# A helical minibinder against ribosomal protein bL9

A leucine stood partway along a helical stretch of the target, with other leucines close by and charged and polar side chains all around. The target was large ribosomal subunit protein bL9 from a Planctomycetota bacterium, possibly a single domain of it, and the binder was a three-helix minibinder of 77 residues.

Target sequence: MPAAHQAGRQAGALHGHPELHQLGGAMKLLLQEQVKGLGEPGDVVDVADGYGRNYLLPERLAVPNTPENRRRIETQKLLQLQREAERRELAEAVAKSLKNALLQVYMKAQADGSLYGAVTAAVVVEVVEKAKGLNIEERWVQLEAPLKKIGDYDISLKMPGENACTFKLTVLPEDEA

Starting binder sequence: SSDEALVELLRILLDARRSLLEAMLKRLGNGEEEIAEIEEMMRRFEAGDPAEQIRMAPELLAEFDRRKDEIIRRVQQ

Co-folded model of the target and the binder:
């Protein structure tokens, strides 16, 4: 099956051939998702009745082309742009603030330096929040495995907008007093 | 300096809002005058020294946020 994903085999064998679906269009639909070979959200498309009724509408890839639906989908796109911009803004601020930063975390450790727990991505998020007041996402933290020993580590973040940074994290033993 | 670091952060915030506004206006297809206004505001900000930039930035951020909200309201009508 090609990477174009032949989703919805109940919609028939022609749903992956957009030129055939557009010829002799019998209904106008408004796309609310990208459909490869057909269009992007917000596009009005002419499609065969069967393709619309048996694939696009049931899969919620399209809706009837009404003024109300057009306003709703356009508003959704603008709000999506806003959310993406906010995430990129945060990512840039994080990269600037953490560049060459030296952060510390205290963890319970055995005498040989092994941690009773581990420094996970979630722990890294907490450390950054406490140190810089920035709420980063766990999935931005690039750890191959949780850290299990005291020591000095380089922590990498990959963030939206091709933003990335590395900072140093020192894992120290927690005093039991 | 701390003023230069603050100006750099403010520039990041303003440029993100400018880029968002321009993307929204381009999507609507009739925002050329509004884009030109936004770009002129950014040019005036960039031309200032750090003290002027720090003084200008809060009002400019608020203005960009107001314009973003207006664009959304325009589409909802």
């Amino acid at each position: 099956m090609p990477a174009a994903h032949q989703a919805g085999r109940q919609a028939g064998a022609l749903h992956g051939h957009p030129e055939l679906h557009q010829l002799g269009g019998a209904m106008k639909l408004l796309l609310q998702e990208q459909v490869k070979g057909l269009g992007e959200p917000g596009d009005v498309v002419d499609v065969a009745d069967g393709y619309g009724r048996n694939y696009l509408l049931p899969e919620r890839l399209a809706v009837p082309n009404t003024p109300e639906n057009r306003r709703r989908i356009e508003t959704q796109k603008l709000l999506q742009l806003q959310r993406e911009a906010e995430r990129r803004e945060l990512a840039e601020a994080v990269a600037k603030s953490l560049k060459n930063a030296l952060l510390q975390v205290y963890m319970k450790a055995q005498a040989d330096g092994s941690l009773y727990g581990a420094v996970t991505a979630a722990v890294v998020v907490e450390v950054v929040e406490k140190a810089k007041g920035l709420n980063i996402e766990e999935r931005w933290v690039q750890l191959e495995a949780p850290l299990k020993k005291i020591g000095d580590y380089d922590i990498s973040l990959k963030m939206p907008g091709e933003n990335a940074c590395t900072f140093k994290l020192t894992v120290l033993p927690e005093d039991e007093a | 300096s701390s003023d230069e670091a603050l100006v750099e952060l403010l520039r990041i915030l303003l440029d993100a809002r400018r880029s968002l506004l321009e993307a929204m206006l381009k999507r609507l297809g009739n925002g050329e005058e509004e884009i030109a206004e936004i770009e002129e505001m950014m040019r005036r900000f960039e031309a200032g020294d750090p003290a002027e930039q720090i003084r200008m930035a809060p009002e400019l951020l608020a203005e960009f946020d107001r314009r973003k909200d207006e664009i959304i309201r325009r589409v909802q009508q």

All complexes were modeled and all binding outcomes predicted from them, with nothing measured. In each trial, a script made replacements in the reference, meaning the best binder up to that point. Residues belong to the binder unless marked as the target's.

## Helix 1 and the end of helix 3

Trial 1 made E8→K/V75→R/Q76→S, with the first replacement in helix 1 and the others near the end of helix 3. The starting design could not be placed reliably on the target, so none of its residues had contacts to assign. For this variant, binding was expected to be weaker than the reference's. Its placement was also uncertain, leaving no structural account of what the added positive charge did.

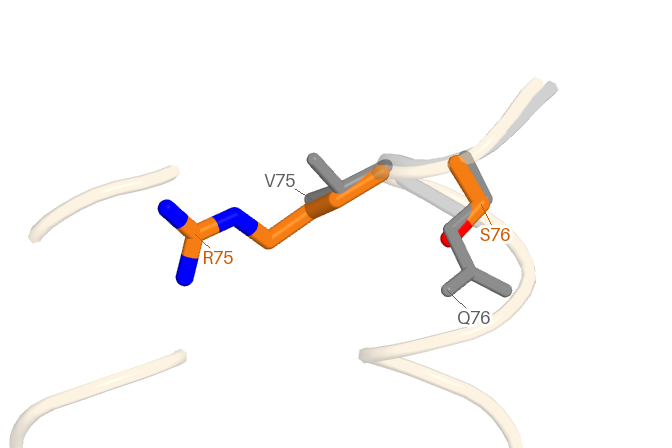
V75→R/Q76→S with the old binder laid onto the new pose, old side chains in gray and new ones in orange; target residues, blue elsewhere, were too distant to draw. Here and below, any dashes link polar atoms that lie close in one sampled model; some don't hold up in repeat predictions, and the text doesn't count them.

Trial 2 combined E8→N/L20→Y/Q77→I, removing a charge and adding an aromatic ring in helix 1 while making the last residue hydrophobic. The predicted binding verdict: worsened. No dependable binding mode emerged, and the decline could not be traced to any one replacement.

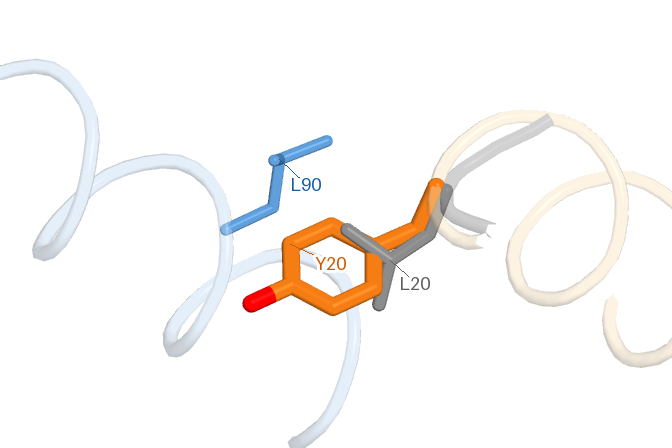
L20→Y with target L90, the old binder laid onto the new pose.

Trial 3 stayed within helix 1, with A16→V/R17→A/A23→T. The set was a computed loss for binding, and the binder again had no settled position. Valine and threonine branch at the beta carbon and suit helices less well than alanine, so a less stable helix was one possible cause. Removing the arginine could also have mattered.

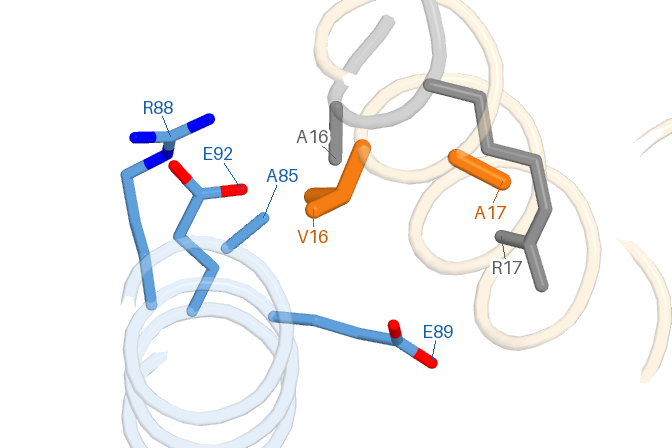
A16→V/R17→A with target A85, R88, E89 and E92.

Trial 4 made E8→Q/L28→A/K68→Y, neutralizing a charge in each of helices 1 and 3 and shortening a leucine late in helix 1. Introducing these brought a decline in predicted binding. The modeled complex was too uncertain to show why.

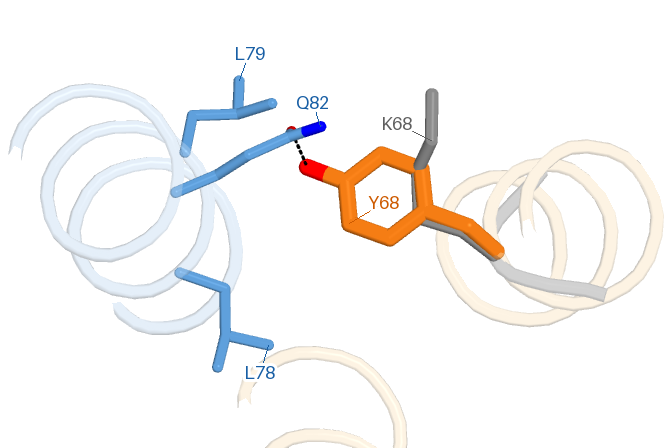
K68→Y with target L78, L79 and Q82, the old binder superimposed on the new pose.

Trial 5 tried R27→S/L28→R/I71→S. Placed in the reference, these shifted modeled binding unfavorably, and the interface remained undefined. Giving up hydrophobic side chains in both helix 1 and helix 3 may have cost packing, though no contacts were available to support that inference.

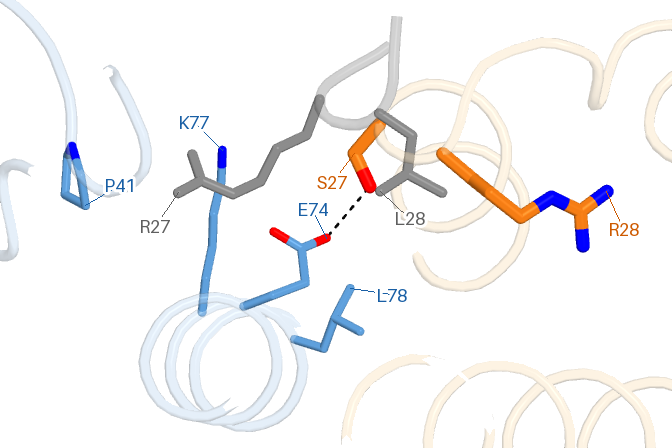
R27→S/L28→R with target P41, E74, K77 and L78.

Trial 6 redistributed hydrophobic bulk through L20→A/A23→M/I72→L, moving a large side chain one turn along helix 1 and changing the branching of another in helix 3. The variant's predicted grip on the target loosened. With no trustworthy docking, and the replacements made together, their effects could not be separated.

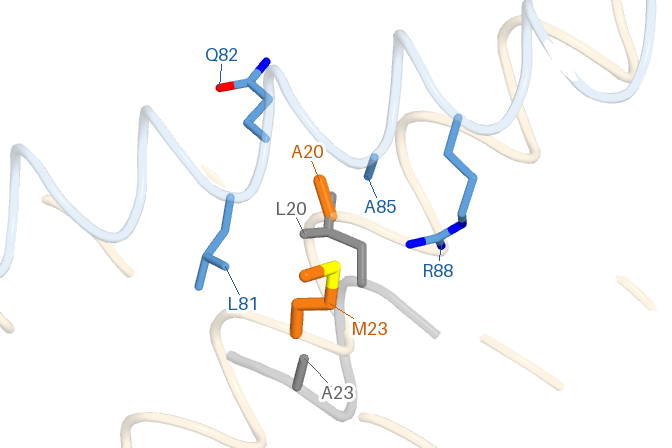
L20→A/A23→M with target L81, Q82, A85 and R88.

Trial 7 made Q76→N alone, shortening an amide side chain at the end of helix 3. Binding was expected to be weaker than that of the reference, which was still the starting design. The variant's position stayed unresolved. Asparagine's lower helix propensity offered a tentative explanation.

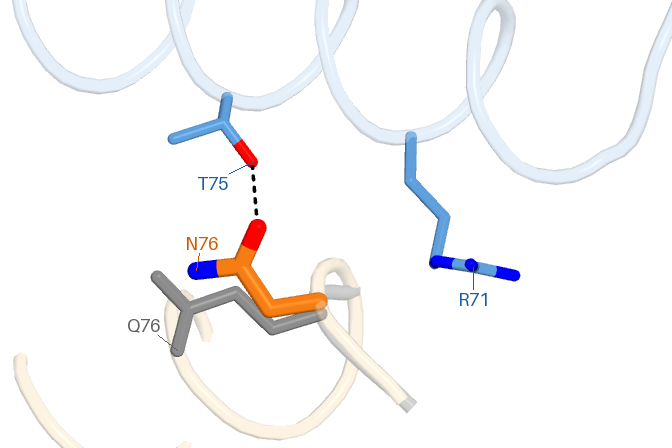
Q76→N with target R71 and T75.

## Position 72 in helix 3

Trial 8 made the single replacement I72→F, exchanging an isoleucine with no assignable partners for an aromatic residue. The predicted binding verdict: greatly improved. The binder now took a well-defined position, with F72 resting against target L78 and L79. The ring probably reached farther and covered these neighboring leucines more fully than isoleucine could, providing a hydrophobic anchor. This variant became the reference.

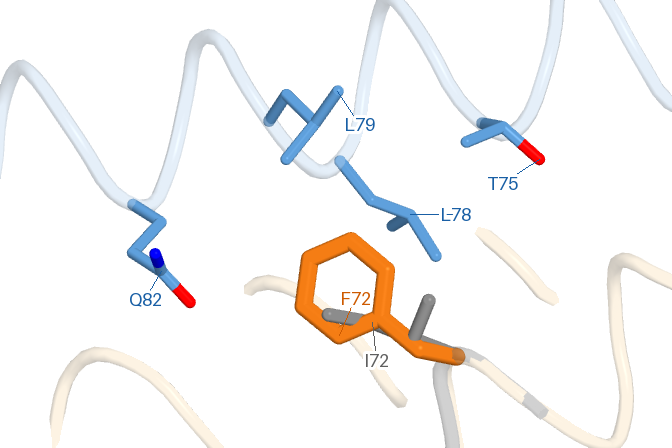
I72→F with target T75, L78, L79 and Q82.

Trial 9 made F72→W, enlarging the ring that lay on target L78 and L79. This was a large loss for predicted binding, and the complex could no longer be modeled with confidence. Aromatic character alone was evidently insufficient. The indole was probably too bulky, or unsuitably shaped, for the space that accepted a phenyl ring. F72 was kept.

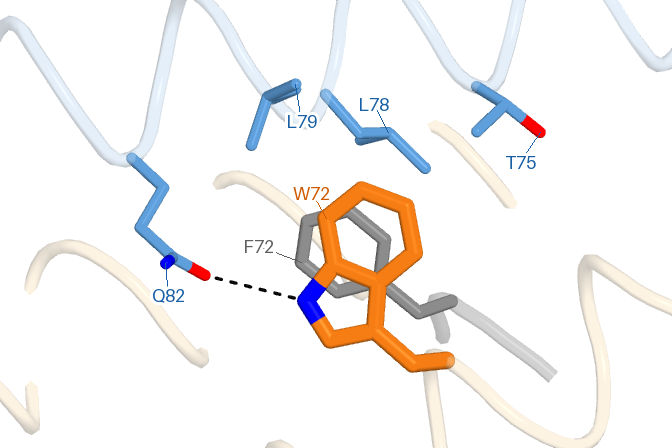
F72→W with target T75, L78, L79 and Q82.

## Along the target from E74 to E89

Trial 10 combined R27→F/P50→V/K68→R. In helix 1, R27 had packed against target E74 and K77 and formed a salt bridge with that glutamate. In helix 3, P50 had made no lasting contact with the target, and K68 had only grazed target Q82. Introducing the set gave an improvement in computed binding, and all three replacements were carried forward.

F27 still lay against target E74 and K77, without the salt bridge. V50 remained off the interface, and R68 brushed target Q82 as the lysine had. The ring may have suited the hydrocarbon stems of the target's glutamate and lysine, while avoiding a positive charge beside that lysine. However, removing a proline could also have affected helix 3, and no variant isolated these effects.

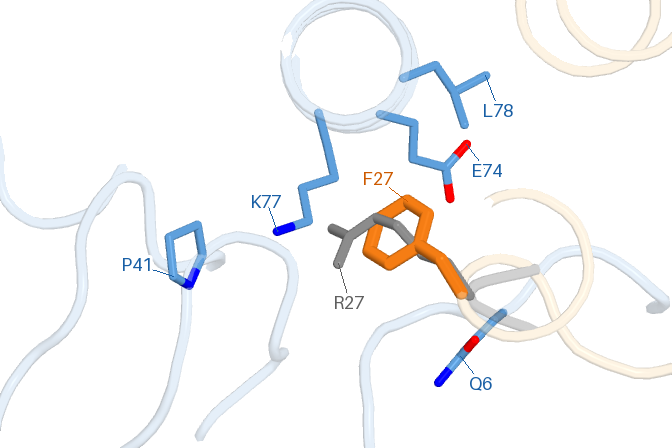
R27→F with target Q6, P41, E74, K77 and L78, the old binder laid onto the new pose.

Trial 11 made L13→M/R55→A/L60→I. L13 in helix 1 had rested on target E89, whereas R55 and L60 in helix 3 had no consistent target partners. Placed in the reference, the set left predicted binding about where it was. M13 only skimmed target E89, and neither A55 nor I60 engaged the target. Close packing at position 13 therefore seemed dispensable, unless the other replacements had compensated. The reference was unchanged.

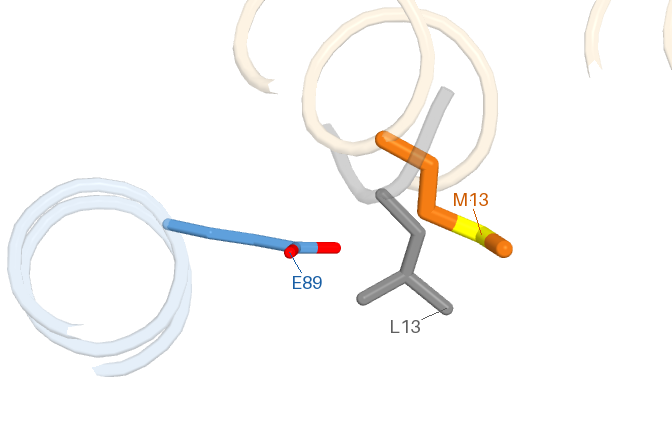
L13→M with target E89.

Trial 12 made L13→R/L28→R/F72→I. L13 had lain against target E89, L28 against target E74, and F72 across target L78 and L79. The variant's modeled grip neither tightened nor loosened appreciably, and it was not adopted.

Each arginine made only glancing contact with its target glutamate, and neither formed a salt bridge despite the opposite charges. I72 kept target L78 but lost target L79. Elsewhere, F27 gained packing against target L78, and R68 settled onto target Q82. Those contacts may have offset the smaller side chain at position 72. The phenylalanine that mattered so much in the starting design thus appeared less essential once other residues could cover the same patch.

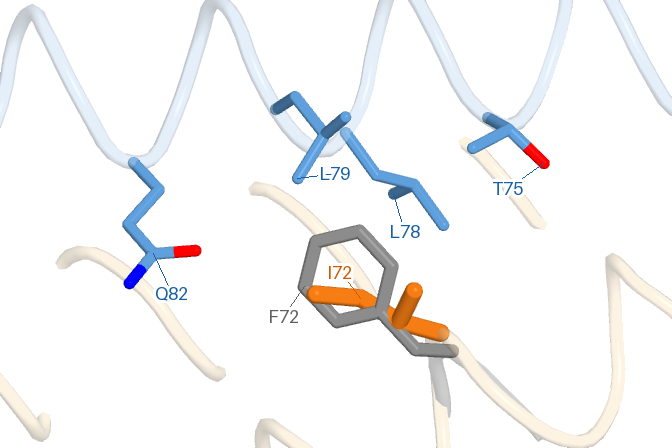
F72→I with target T75, L78, L79 and Q82.

Trial 13 made L13→V/F27→Y/L28→E, all in helix 1. L13 had contacted target E89, F27 target E74 and K77, and L28 target E74. Expected binding was weaker than the reference's, so the set was dropped.

V13 and Y27 retained their predecessors' partners, but E28 had no stable contact with the target. Repulsion between the new glutamate and target E74 was a plausible cause, consistent with arginine having been tolerated there in trial 12. A cost from the valine or the tyrosine hydroxyl could not be excluded.

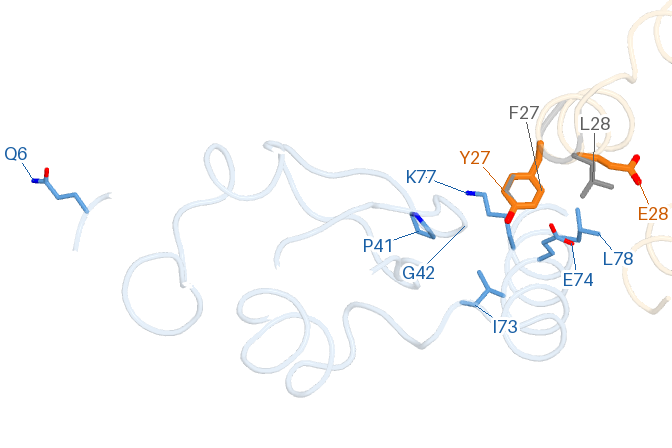
F27→Y/L28→E with nearby target residues, including P41, G42, E74, K77 and L78.

## Early helix 1, opposite target E89 and K96

Trial 14 made E8→Y alone, replacing a glutamate that had lain against target K96. The predicted binding verdict: steady. Y8 leaned on the same lysine, while I12, one helical turn away, lost its own contact with it. The tyrosine seemed to trade one packing interaction for another, and E8 stayed in the reference.

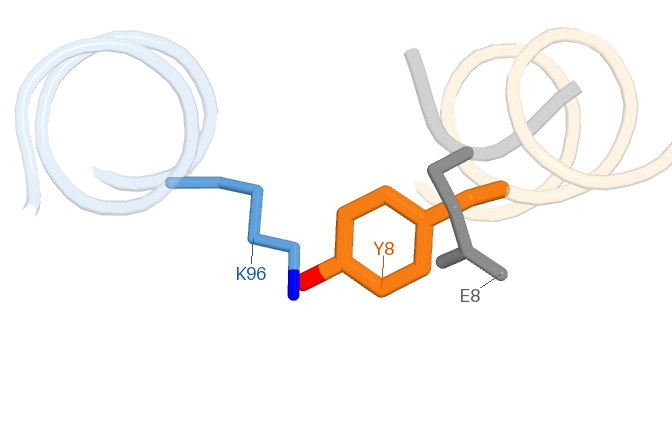
E8→Y with target K96.

Trial 15 combined L13→M/I38→V/M41→R. L13 had packed against target E89, while I38 and M41 in helix 2 had made no persistent target contact. The set was a gain for predicted binding and was carried forward.

M13 touched target E89 only lightly, and V38 and R41 stayed off the interface, so the contacts did not explain the gain. L13→M had also appeared in the neutral set of trial 11, which pointed tentatively toward helix 2. Changes there might have altered the binder's internal packing or surface charge, but neither was tested alone.

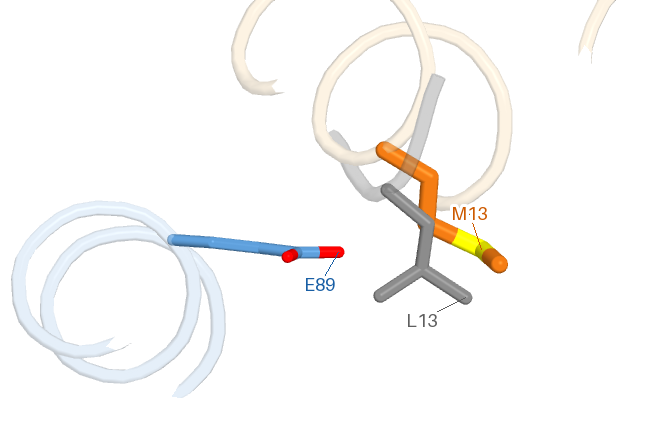
L13→M shown with target E89.

## The whole interface

The best design was the variant from trial 15, carrying L13→M/R27→F/I38→V/M41→R/P50→V/K68→R/I72→F. Its predicted binding was far better than the starting design's, and its interface was modeled with confidence.

Final binder sequence: SSDEALVELLRIMLDARRSLLEAMLKFLGNGEEEIAEVEERMRRFEAGDVAEQIRMAPELLAEFDRRRDEIFRRVQQ

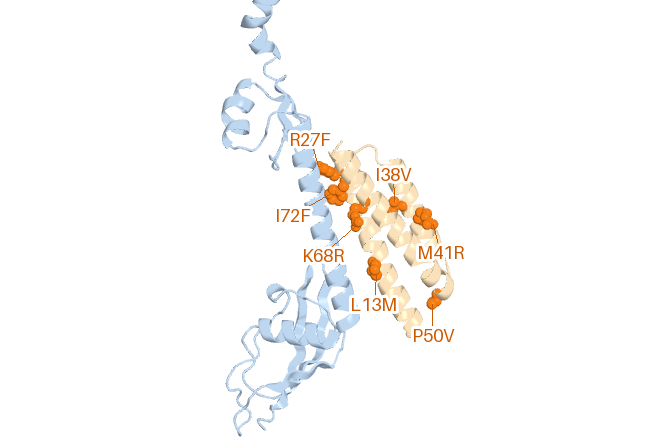
The whole final complex, with the target in pale blue, the binder in pale orange and side chains that differ from the start as orange spheres.

The predictions favored a hydrophobic face, built from helices 1 and 3, over the target's leucines. Target L78 was central, contacted by M24, F72 and V75, and F72 also reached target L79 and Q82. Phenylalanine at position 72 was the clearest individual gain, although isoleucine was tolerated in a later combination. Alongside it, L20 covered target L81, Q82 and A85, and the small A23 met target L81.

At one end of the site, the favored design set nonpolar side chains against largely charged partners, with F27 on target G42, E74 and K77, and both L28 and V75 on target E74. At the other end, A16 rested on target E89 and I12 on target E92 and K96, while salt bridges joined R17 to target E89 and E8 to target K96. Most of these positions were never varied alone, and position 8 also accepted tyrosine.

The predictions disfavored tryptophan at position 72 and, in the starting design, asparagine at 76. Less certainly, because the replacements came in sets, they argued against an acidic residue at 28 beside target E74, and against disturbing A16, R17, L20 or A23. Overall, they favored well-fitted hydrophobic side chains around target L78, with complementary charges toward target E89 and K96.